Mutating a nanobody against RNA polymerase subunit Rpo11

The target is DNA-directed RNA polymerase subunit Rpo11 from Candidatus Micrarchaeota, or possibly one domain of it: MEVKVLAKEKNVLELELEGGDRSLAQVIAERLNQEKDVDFAAYKVDHPLVSDPRLYVRTKKGDPVKLVLDTLKEIKKEVADFRKQFVEISK

The binder is a 119-residue nanobody that starts as: QVQLVESGGGLVQAGGSLRLSCTASGRTDDIVTMAWFRQAPGKEREFLATVGWISGKTYYMDSVKGRFTISRDKGKNTVYLQMDSLKPEDTAVYYCTADDMRLEGELYWGQGTQVTVSS

Predicted structure:
């Protein structure tokens, strides 16, 4: 998956996810929508034959890039915690 | 609640050109994409082209690439479809659509404008 920035404004970020996994982009959007400083986040595909998926983020305040980075850190921690618990189960 | 009004359709000879316009009104702050579709009599609706409302990035189906150009003017809340080298096969009702950040699986649709290309 390759991430491209299509637009970056004070409160708006538009990303194109070349070869992107729908499930990952949807999880990111759902978690962004839980943030108090996020107005709305959405995952969109215009047409599967001609466009790659896009992730839109609009903030009420704050840098949308930072909010995405913070969200990714949280997801990473959750995956790491799941892995730790699963290692214990595998014993 | 977005309303879309198309204009610019009509009768044109093969090889000619038309410029379609579509103006959005209502709650337009959430629009992320606008697009053009068409439907010829007895055929399924066909996606043609899309433009990212924020970025201005465009995508085209191969059937119209090189002949049709989509563009937008954010200040006028308007998307355009410049159609050149028109063929009788381009005869259809042309529809403008808008996608909104908050919509899931649905689009706003205009009423359509008839384009007729005579030989």
């Amino acid at each position: 998956m390759e991430v491209k920035v299509l637009a970056k404004e004070k409160n708006v970020l538009e990303l194109e996810l070349e070869g992107g996994d729908r499930s990952l982009a949807q999880v990111i959007a759902e978690r962004l929508n839980q943030e108090k400083d996020v107005d709305f986040a959405a995952y969109k595909v215009d047409h599967p034959l001609v466009s790659d998926p896009r992730l839109y983020v609009r903030t009420k305040k704050g840098d949308p890039v930072k909010l995405v980075l913070d969200t990714l850190k949280e997801i990473k921690k959750e995956v790491a915690d799941f892995r730790k618990q699963f290692v214990e189960i595998s014993k | 609640q977005v309303q879309l009004v198309e204009s610019g359709g009509g009768l044109v000879q093969a090889g000619g050109s038309l410029r379609l316009s579509c103006t959005a009104s209502g709650r337009t702050d959430d629009i992320v994409t606008m697009a053009w579709f068409r439907q010829a009599p007895g055929k399924e609706r066909e996606f043609l082209a899309t433009v990212g409302w924020i970025s201005g990035k465009t995508y085209y189906m191969d059937s119209v690439k090189g002949r049709f150009t989509i563009s937008r003017d954010k200040g006028k809340n308007t998307v355009y479809l410049q159609m050149d080298s028109l063929k009788p096969e381009d005869t259809a009702v042309y529809y403008c659509t808008a996608d909104d950040m908050r919509l899931e699986g649905e689009l706003y649709w205009g009423q359509g404008t008839q384009v007729t290309v005579s030989s």

The site spans target strands carrying Leu6, Ala7, Glu14, Glu16, Asp39, Phe40, Lys44, Arg54, Tyr56 and Arg58, and a loop from Asp46 to Ser51. The nanobody meets it with its three variable loops, CDR1 to CDR3, and part of its framework. Numbering runs sequentially along each chain, following no antibody scheme.

All structures and outcomes here are computed predictions, and none has been measured. Each mutant is made from the running best, initially the starting design, and compared with it.

What do p.Thr33Ile, p.Tyr59Thr and p.Leu103Trp do together?

Prediction: The mutant ranks worse and is set aside, with no reliable pose. Beforehand, binder Thr33 in CDR1 hydrogen-bonds to target Asp46, Tyr59 in CDR2 to target Glu16, and the backbone of Leu103 in CDR3 to target Lys44. Isoleucine lacks a hydroxyl and threonine lacks tyrosine's reach, but no single cause can be isolated.

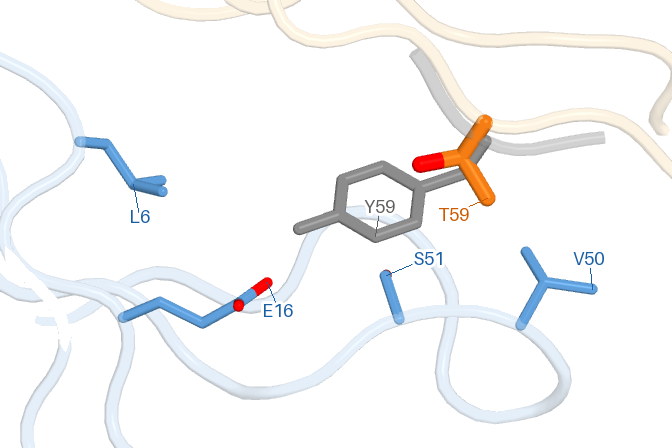
Binder p.Tyr59Thr near target Leu6, Glu16, Val50 and Ser51, with the old side chain gray, the new one orange and target residues blue. Dashes in these pictures mark polar contacts in a single prediction; only those that persist from model to model count as bonds in the text.

How do p.Lys57Ile and p.Thr58Lys in CDR2 fare?

Prediction: They are expected to impair binding severely and are dropped. Binder Lys57 lies against target Leu6 and forms a salt bridge with target Glu16, while binder Thr58 has no stable contact. The mutant cannot be placed confidently, perhaps because a lysine one position along cannot replace that bridge.

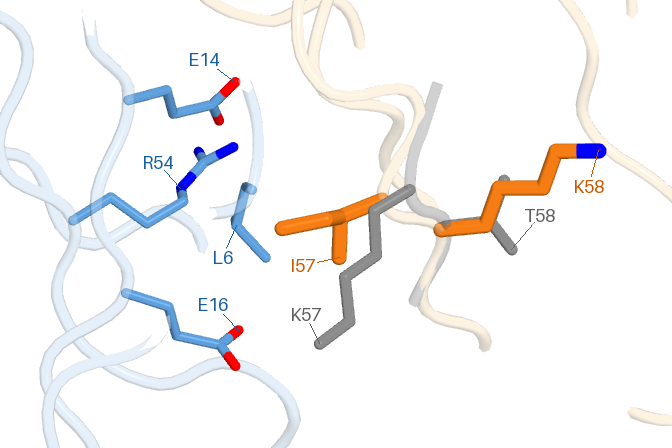
Binder p.Lys57Ile and p.Thr58Lys, overlaid on the earlier pose, near target Leu6, Glu14, Glu16 and Arg54.

What follows from p.Met101Ile and p.Glu104Arg in CDR3?

Prediction: This pair is predicted to improve binding and becomes the running best. Binder Ile101 keeps methionine's contacts with target Phe40 and Tyr56, though not Arg58. A stiffer hydrophobic side chain may suit these aromatic rings. Binder position 104 makes no lasting contact either way, but its charge reversal could also contribute.

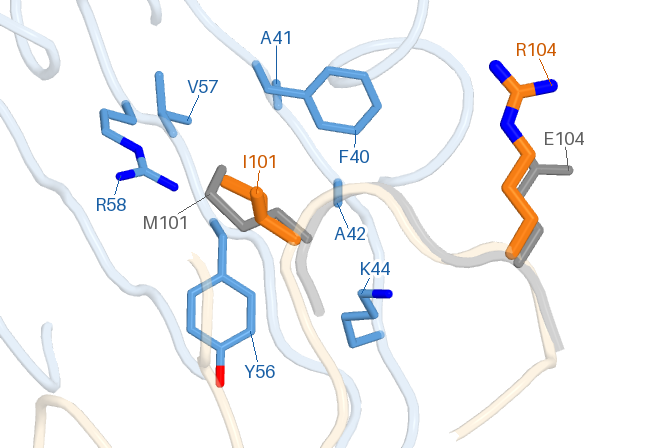
Binder p.Met101Ile and p.Glu104Arg with target Phe40, Lys44, Tyr56 and Arg58.

What is the effect of p.Asp99Ser with p.Leu107Phe, both in CDR3?

Prediction: The mutant ranks worse and is not kept. Binder Asp99 has a salt bridge to target Lys44, which serine merely grazes. Binder Phe107 only brushes target Asp46, where leucine had no steady contact. Although binder Val32 gains contact with target Lys44, the bridge seems to go uncompensated in this setting.

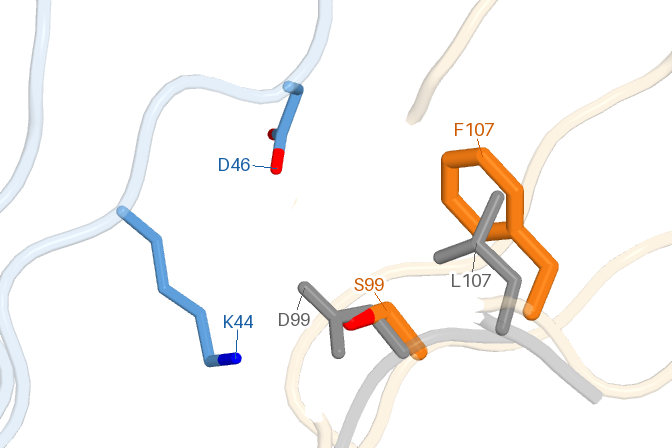
Binder p.Asp99Ser and p.Leu107Phe beside target Lys44 and Asp46.

How does the design respond to p.Val32Ile and p.Ile101Trp?

Prediction: Binding is predicted to diminish, so both are discarded. Binder Ile32 in CDR1 adds contacts with target Phe40 and Lys44 but loses valine's backbone hydrogen bond to target Tyr56. Binder Trp101 keeps only target Phe40, and the salt bridge from binder Arg102 to target Asp39 disappears. The extra bulk may displace the loops.

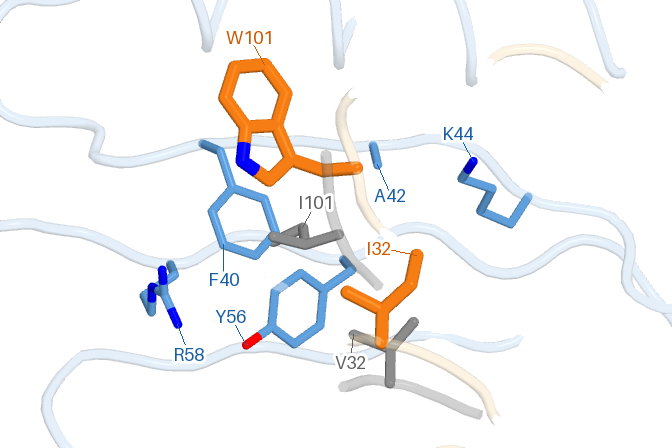
Binder p.Ile101Trp and p.Val32Ile among target Phe40, Lys44, Tyr56 and Arg58.

What happens with p.Ser55Thr and p.Ile101Asp?

Prediction: The mutant ranks far worse and is rejected, with no trustworthy pose. Binder Ser55 in CDR2 rests on target Leu6, and threonine adds just a methyl group. The likelier problem is the charge placed where binder Ile101 covers target Phe40 and Tyr56, since burying a carboxylate is costly.

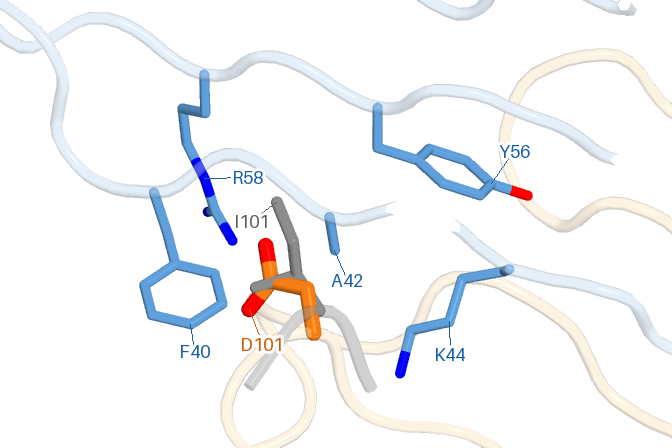
Binder p.Ile101Asp, overlaid on the earlier pose, near target Phe40, Lys44, Tyr56 and Arg58.

What comes of p.Thr33Tyr, p.Asp99Glu and p.Ile101Glu?

Prediction: These are predicted to be highly damaging and are dropped. In the running best, binder Thr33 hydrogen-bonds to target Asp46 and Arg54, and binder Asp99 pairs with target Lys44. Both grow longer, while an acid again faces the target's aromatic rings. Any of these could explain why no dependable pose emerges.

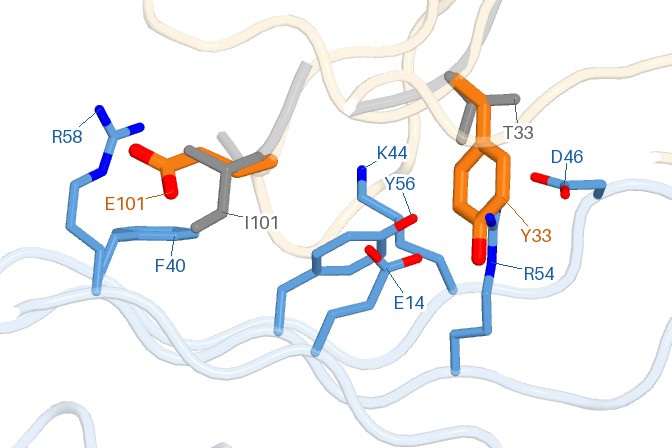
Binder p.Thr33Tyr and p.Ile101Glu, overlaid on the earlier pose, near target Phe40, Asp46, Arg54 and Tyr56.

Where do p.Ser55Ala and p.Leu103Tyr leave the design?

Prediction: It ranks worse, and the running best stands. Binder Ala55 still touches target Leu6, but Tyr103 loses leucine's backbone hydrogen bond to target Lys44, and binder Ile54 leaves target Ala7. A side chain can plausibly disturb a backbone bond by changing how its loop sits.

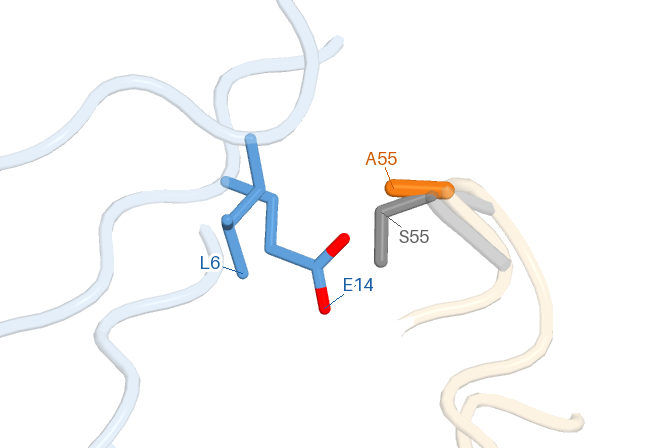
Binder p.Ser55Ala beside target Leu6 and Glu14.

What about p.Asp29Ser in CDR1 and p.Ile54Leu in CDR2?

Prediction: They are predicted to be tolerated, ranking about level, and are not adopted. Binder position 29 keeps its hydrogen bond to target Arg58, which uses the backbone and apparently needs no acid. Binder Leu54 retains target Ala7 but loses Tyr56, at no evident net cost.

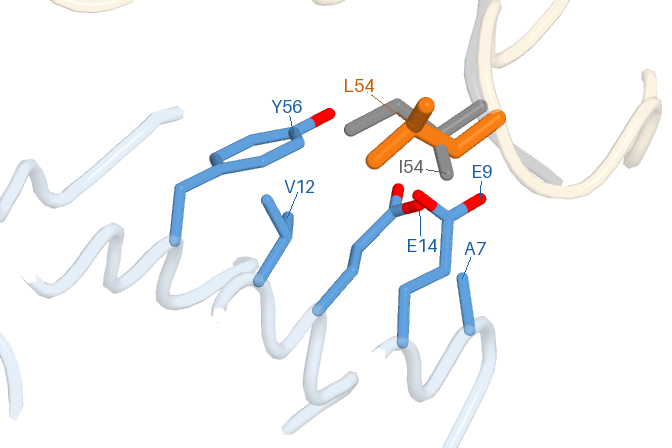
Binder p.Ile54Leu near target Ala7, Val12, Glu14 and Tyr56.

How does p.Asp29Glu fare with p.Leu103Tyr?

Prediction: The pair is predicted to impair binding and is left behind. Binder Glu29 preserves the backbone bond to target Arg58, whereas Tyr103 again loses the one to target Lys44. Binder Phe47 also slips off target Val50. Two setbacks sharing this tyrosine cast suspicion on it.

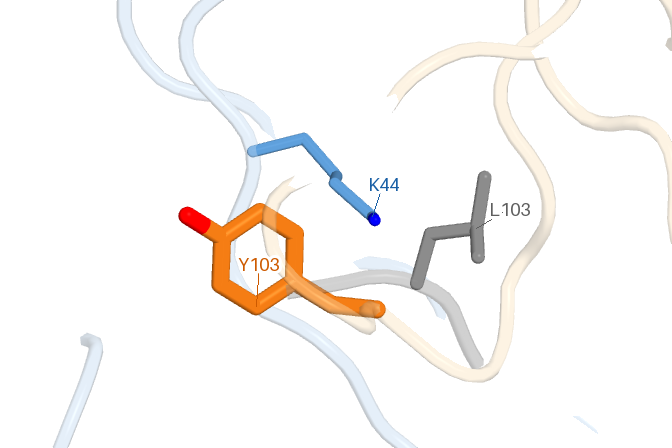
Binder p.Leu103Tyr beside target Lys44.

What results from p.Asp30Ser, p.Asp99Thr and p.Arg102Tyr?

Prediction: The mutant ranks far worse and is discarded, its pose unresolved. Binder Asp30, Asp99 and Arg102 form salt bridges with target Arg58, Lys44 and Asp39, respectively. Neutral replacements cannot make these, and losing them all together may be too much.

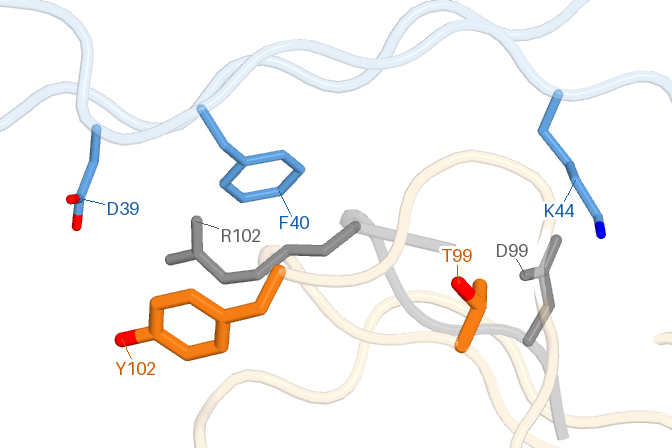
Binder p.Arg102Tyr and p.Asp99Thr near target Asp39, Phe40 and Lys44.

What do p.Gly52Lys, p.Asp99Glu and p.Ile101Met produce?

Prediction: A steep fall in binding is predicted, with no convincing pose, and none is kept. Binder Gly52 in CDR2 just reaches target Arg54, so lysine could bring crowding and repulsion. Glutamate lengthens the binder's acid facing target Lys44. Methionine at binder position 101 is a weaker suspect, since the starting design accommodates it.

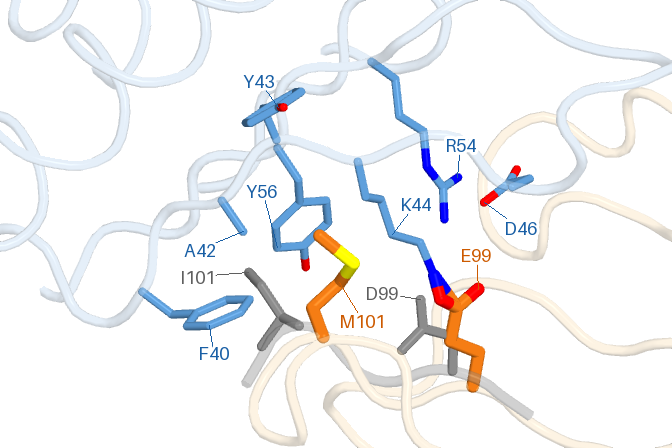
Binder p.Ile101Met and p.Asp99Glu near target Phe40, Lys44, Asp46 and Tyr56.

How do p.Asp100Ile and p.Leu103Glu in CDR3 compare with the running best?

Prediction: They rank worse and are dropped. Both binder positions start with backbone hydrogen bonds to target Lys44. Ile100 keeps its bond, while Glu103 loses its own and hardly meets the lysine. An opposite charge nearby seems a poor substitute for that backbone geometry.

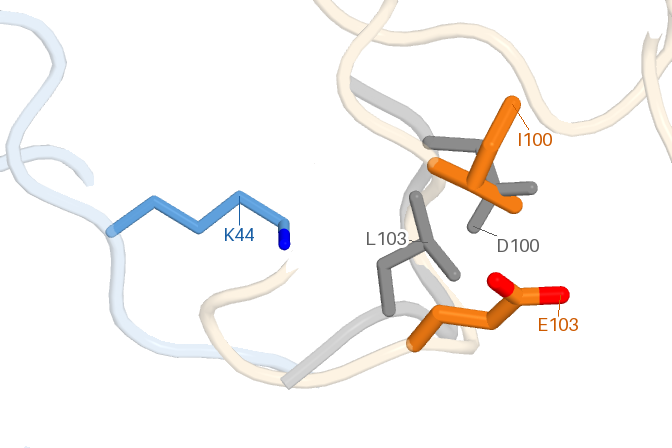
Binder p.Asp100Ile and p.Leu103Glu beside target Lys44.

What is the outcome of p.Ile101Thr with p.Arg102His?

Prediction: They are predicted to diminish binding sharply and are set aside. No credible pose remains. Threonine offers target Phe40 and Tyr56 less hydrophobic surface than isoleucine. Histidine, shorter than arginine and mostly neutral, is unlikely to sustain the bridge to target Asp39.

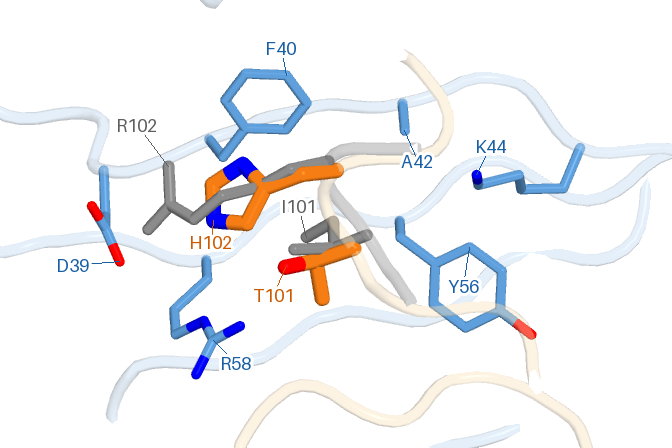
Binder p.Ile101Thr and p.Arg102His, overlaid on the earlier pose, near target Asp39, Phe40 and Tyr56.

What happens when p.Ile54Val, p.Tyr59Glu and p.Leu107Phe are combined?

Prediction: They are predicted to boost binding and become the running best. Binder Glu59 trades tyrosine's hydrogen bond to target Glu16 for a salt bridge with target Arg54 and a hydrogen bond to target Ser51, still touching target Val50. Binder Val54 keeps target Ala7 and exchanges Tyr56 for Glu14. Binder Phe107 and framework Phe37 now contact target His47.

These gains seem to outweigh the costs: binder Glu59 and Asp30 sit near like charges, target Glu16 and Asp39 respectively, and binder Asp29 and Asp30 release target Arg58. No one mutation can take the credit.

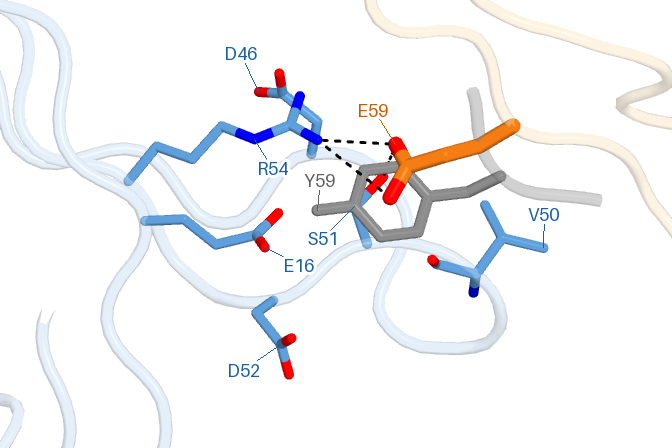
Binder p.Tyr59Glu among target Glu16, Val50, Ser51 and Arg54.

What do p.Asp29Ser and p.Asp99Ser do in this background?

Prediction: They are predicted to be advantageous and are carried forward. Binder position 29 has no stable contact before or after. Binder Ser99 gives up the bridge to target Lys44 but replaces repulsion from target Asp46 with a hydrogen bond. Binder Thr50 gains a hydrogen bond to target His47, and Phe107 settles against target Asp46. Ser99 with Phe107 ranked worse earlier, so their value appears to depend on the surrounding residues.

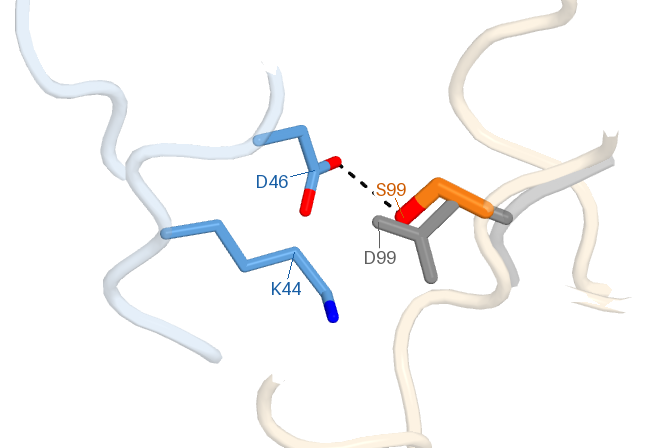
Binder p.Asp99Ser beside target Lys44 and Asp46.

How do p.Thr50Leu in CDR2 and p.Ser99Arg fare?

Prediction: The mutant ranks far worse and is rejected. Binder Arg99 replaces serine's hydrogen bond to target Asp46 with a salt bridge and also reaches target Lys44 and Val45. However, binder Leu50 loses threonine's hydrogen bond to target His47 and lies against Asp46, while binder Phe37 leaves target His47 and Glu59 leaves target Ser51. The larger side chains may disrupt the fit to this loop.

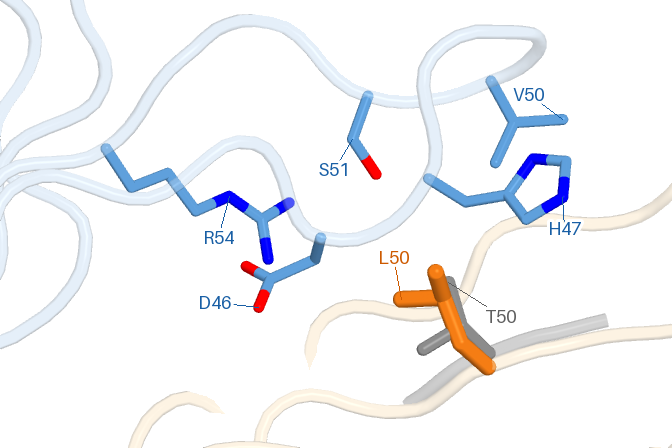
Binder p.Thr50Leu near target Asp46, His47, Ser51 and Arg54.

What follows from p.Thr50Ile, p.Val54Leu and p.Phe107Leu?

Prediction: They are predicted to impair binding and are not kept. Binder Ile50 shifts from target His47 to Asp46, and Leu54 from target Ala7 to Val12. Binder Leu107 loses phenylalanine's contacts with target Asp46 and His47, and the bond from binder Ser99 to target Asp46 vanishes. A looser hold on this loop is a plausible cause.

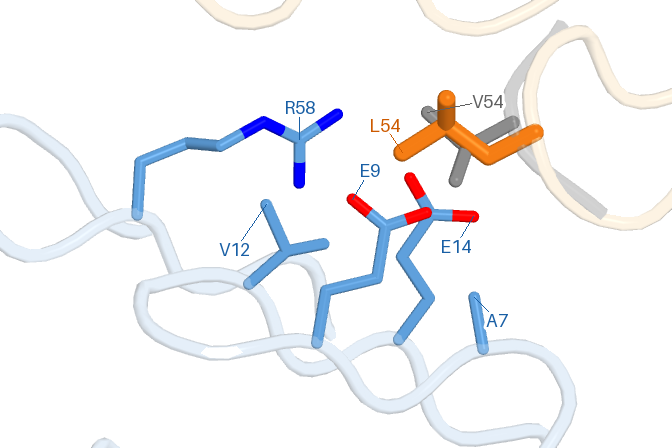
Binder p.Val54Leu near target Ala7, Val12 and Glu14.

The best design overall carries p.Asp29Ser, p.Ile54Val, p.Tyr59Glu, p.Asp99Ser, p.Met101Ile, p.Glu104Arg and p.Leu107Phe. It ranks far better than the start and has a confidently modelled interface.

Its sequence is: QVQLVESGGGLVQAGGSLRLSCTASGRTSDIVTMAWFRQAPGKEREFLATVGWVSGKTEYMDSVKGRFTISRDKGKNTVYLQMDSLKPEDTAVYYCTASDIRLRGEFYWGQGTQVTVSS

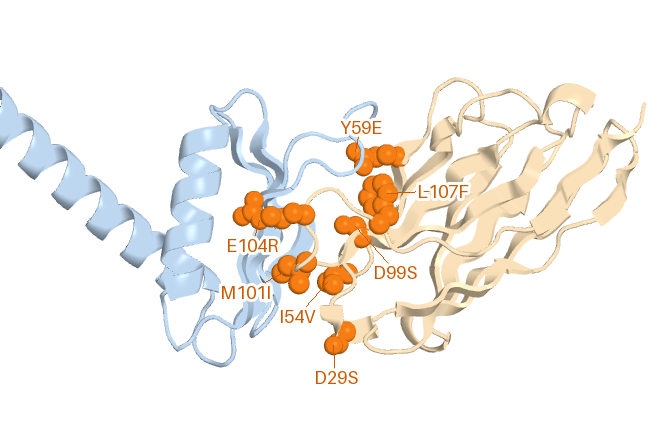
The final complex, with the target pale blue, the binder pale orange and side chains that differ from the start as orange spheres.

On the target's strands, the predictions favor a medium-sized hydrophobic residue at binder position 101 against target Phe40 and Tyr56. They favor retaining binder Arg102 for target Asp39, binder Lys57 for target Glu16, and the backbone bonds from binder Asp100 and Leu103 to target Lys44. Compact residues at binder positions 54 and 55 suit target Ala7 and Leu6.

Around the target's loop, they favor small hydroxyl side chains at binder positions 50 and 99 for target His47 and Asp46. These come with phenylalanines at binder positions 37, 47 and 107 against target His47, and glutamate at binder position 59 for target Ser51 and Arg54.

Because every mutant combines mutations, these preferences are inferences. The predictions argue against polar or very bulky residues at binder position 101, aromatic or acidic ones at 103, larger hydrophobic ones at 50, and removing several salt bridges at once.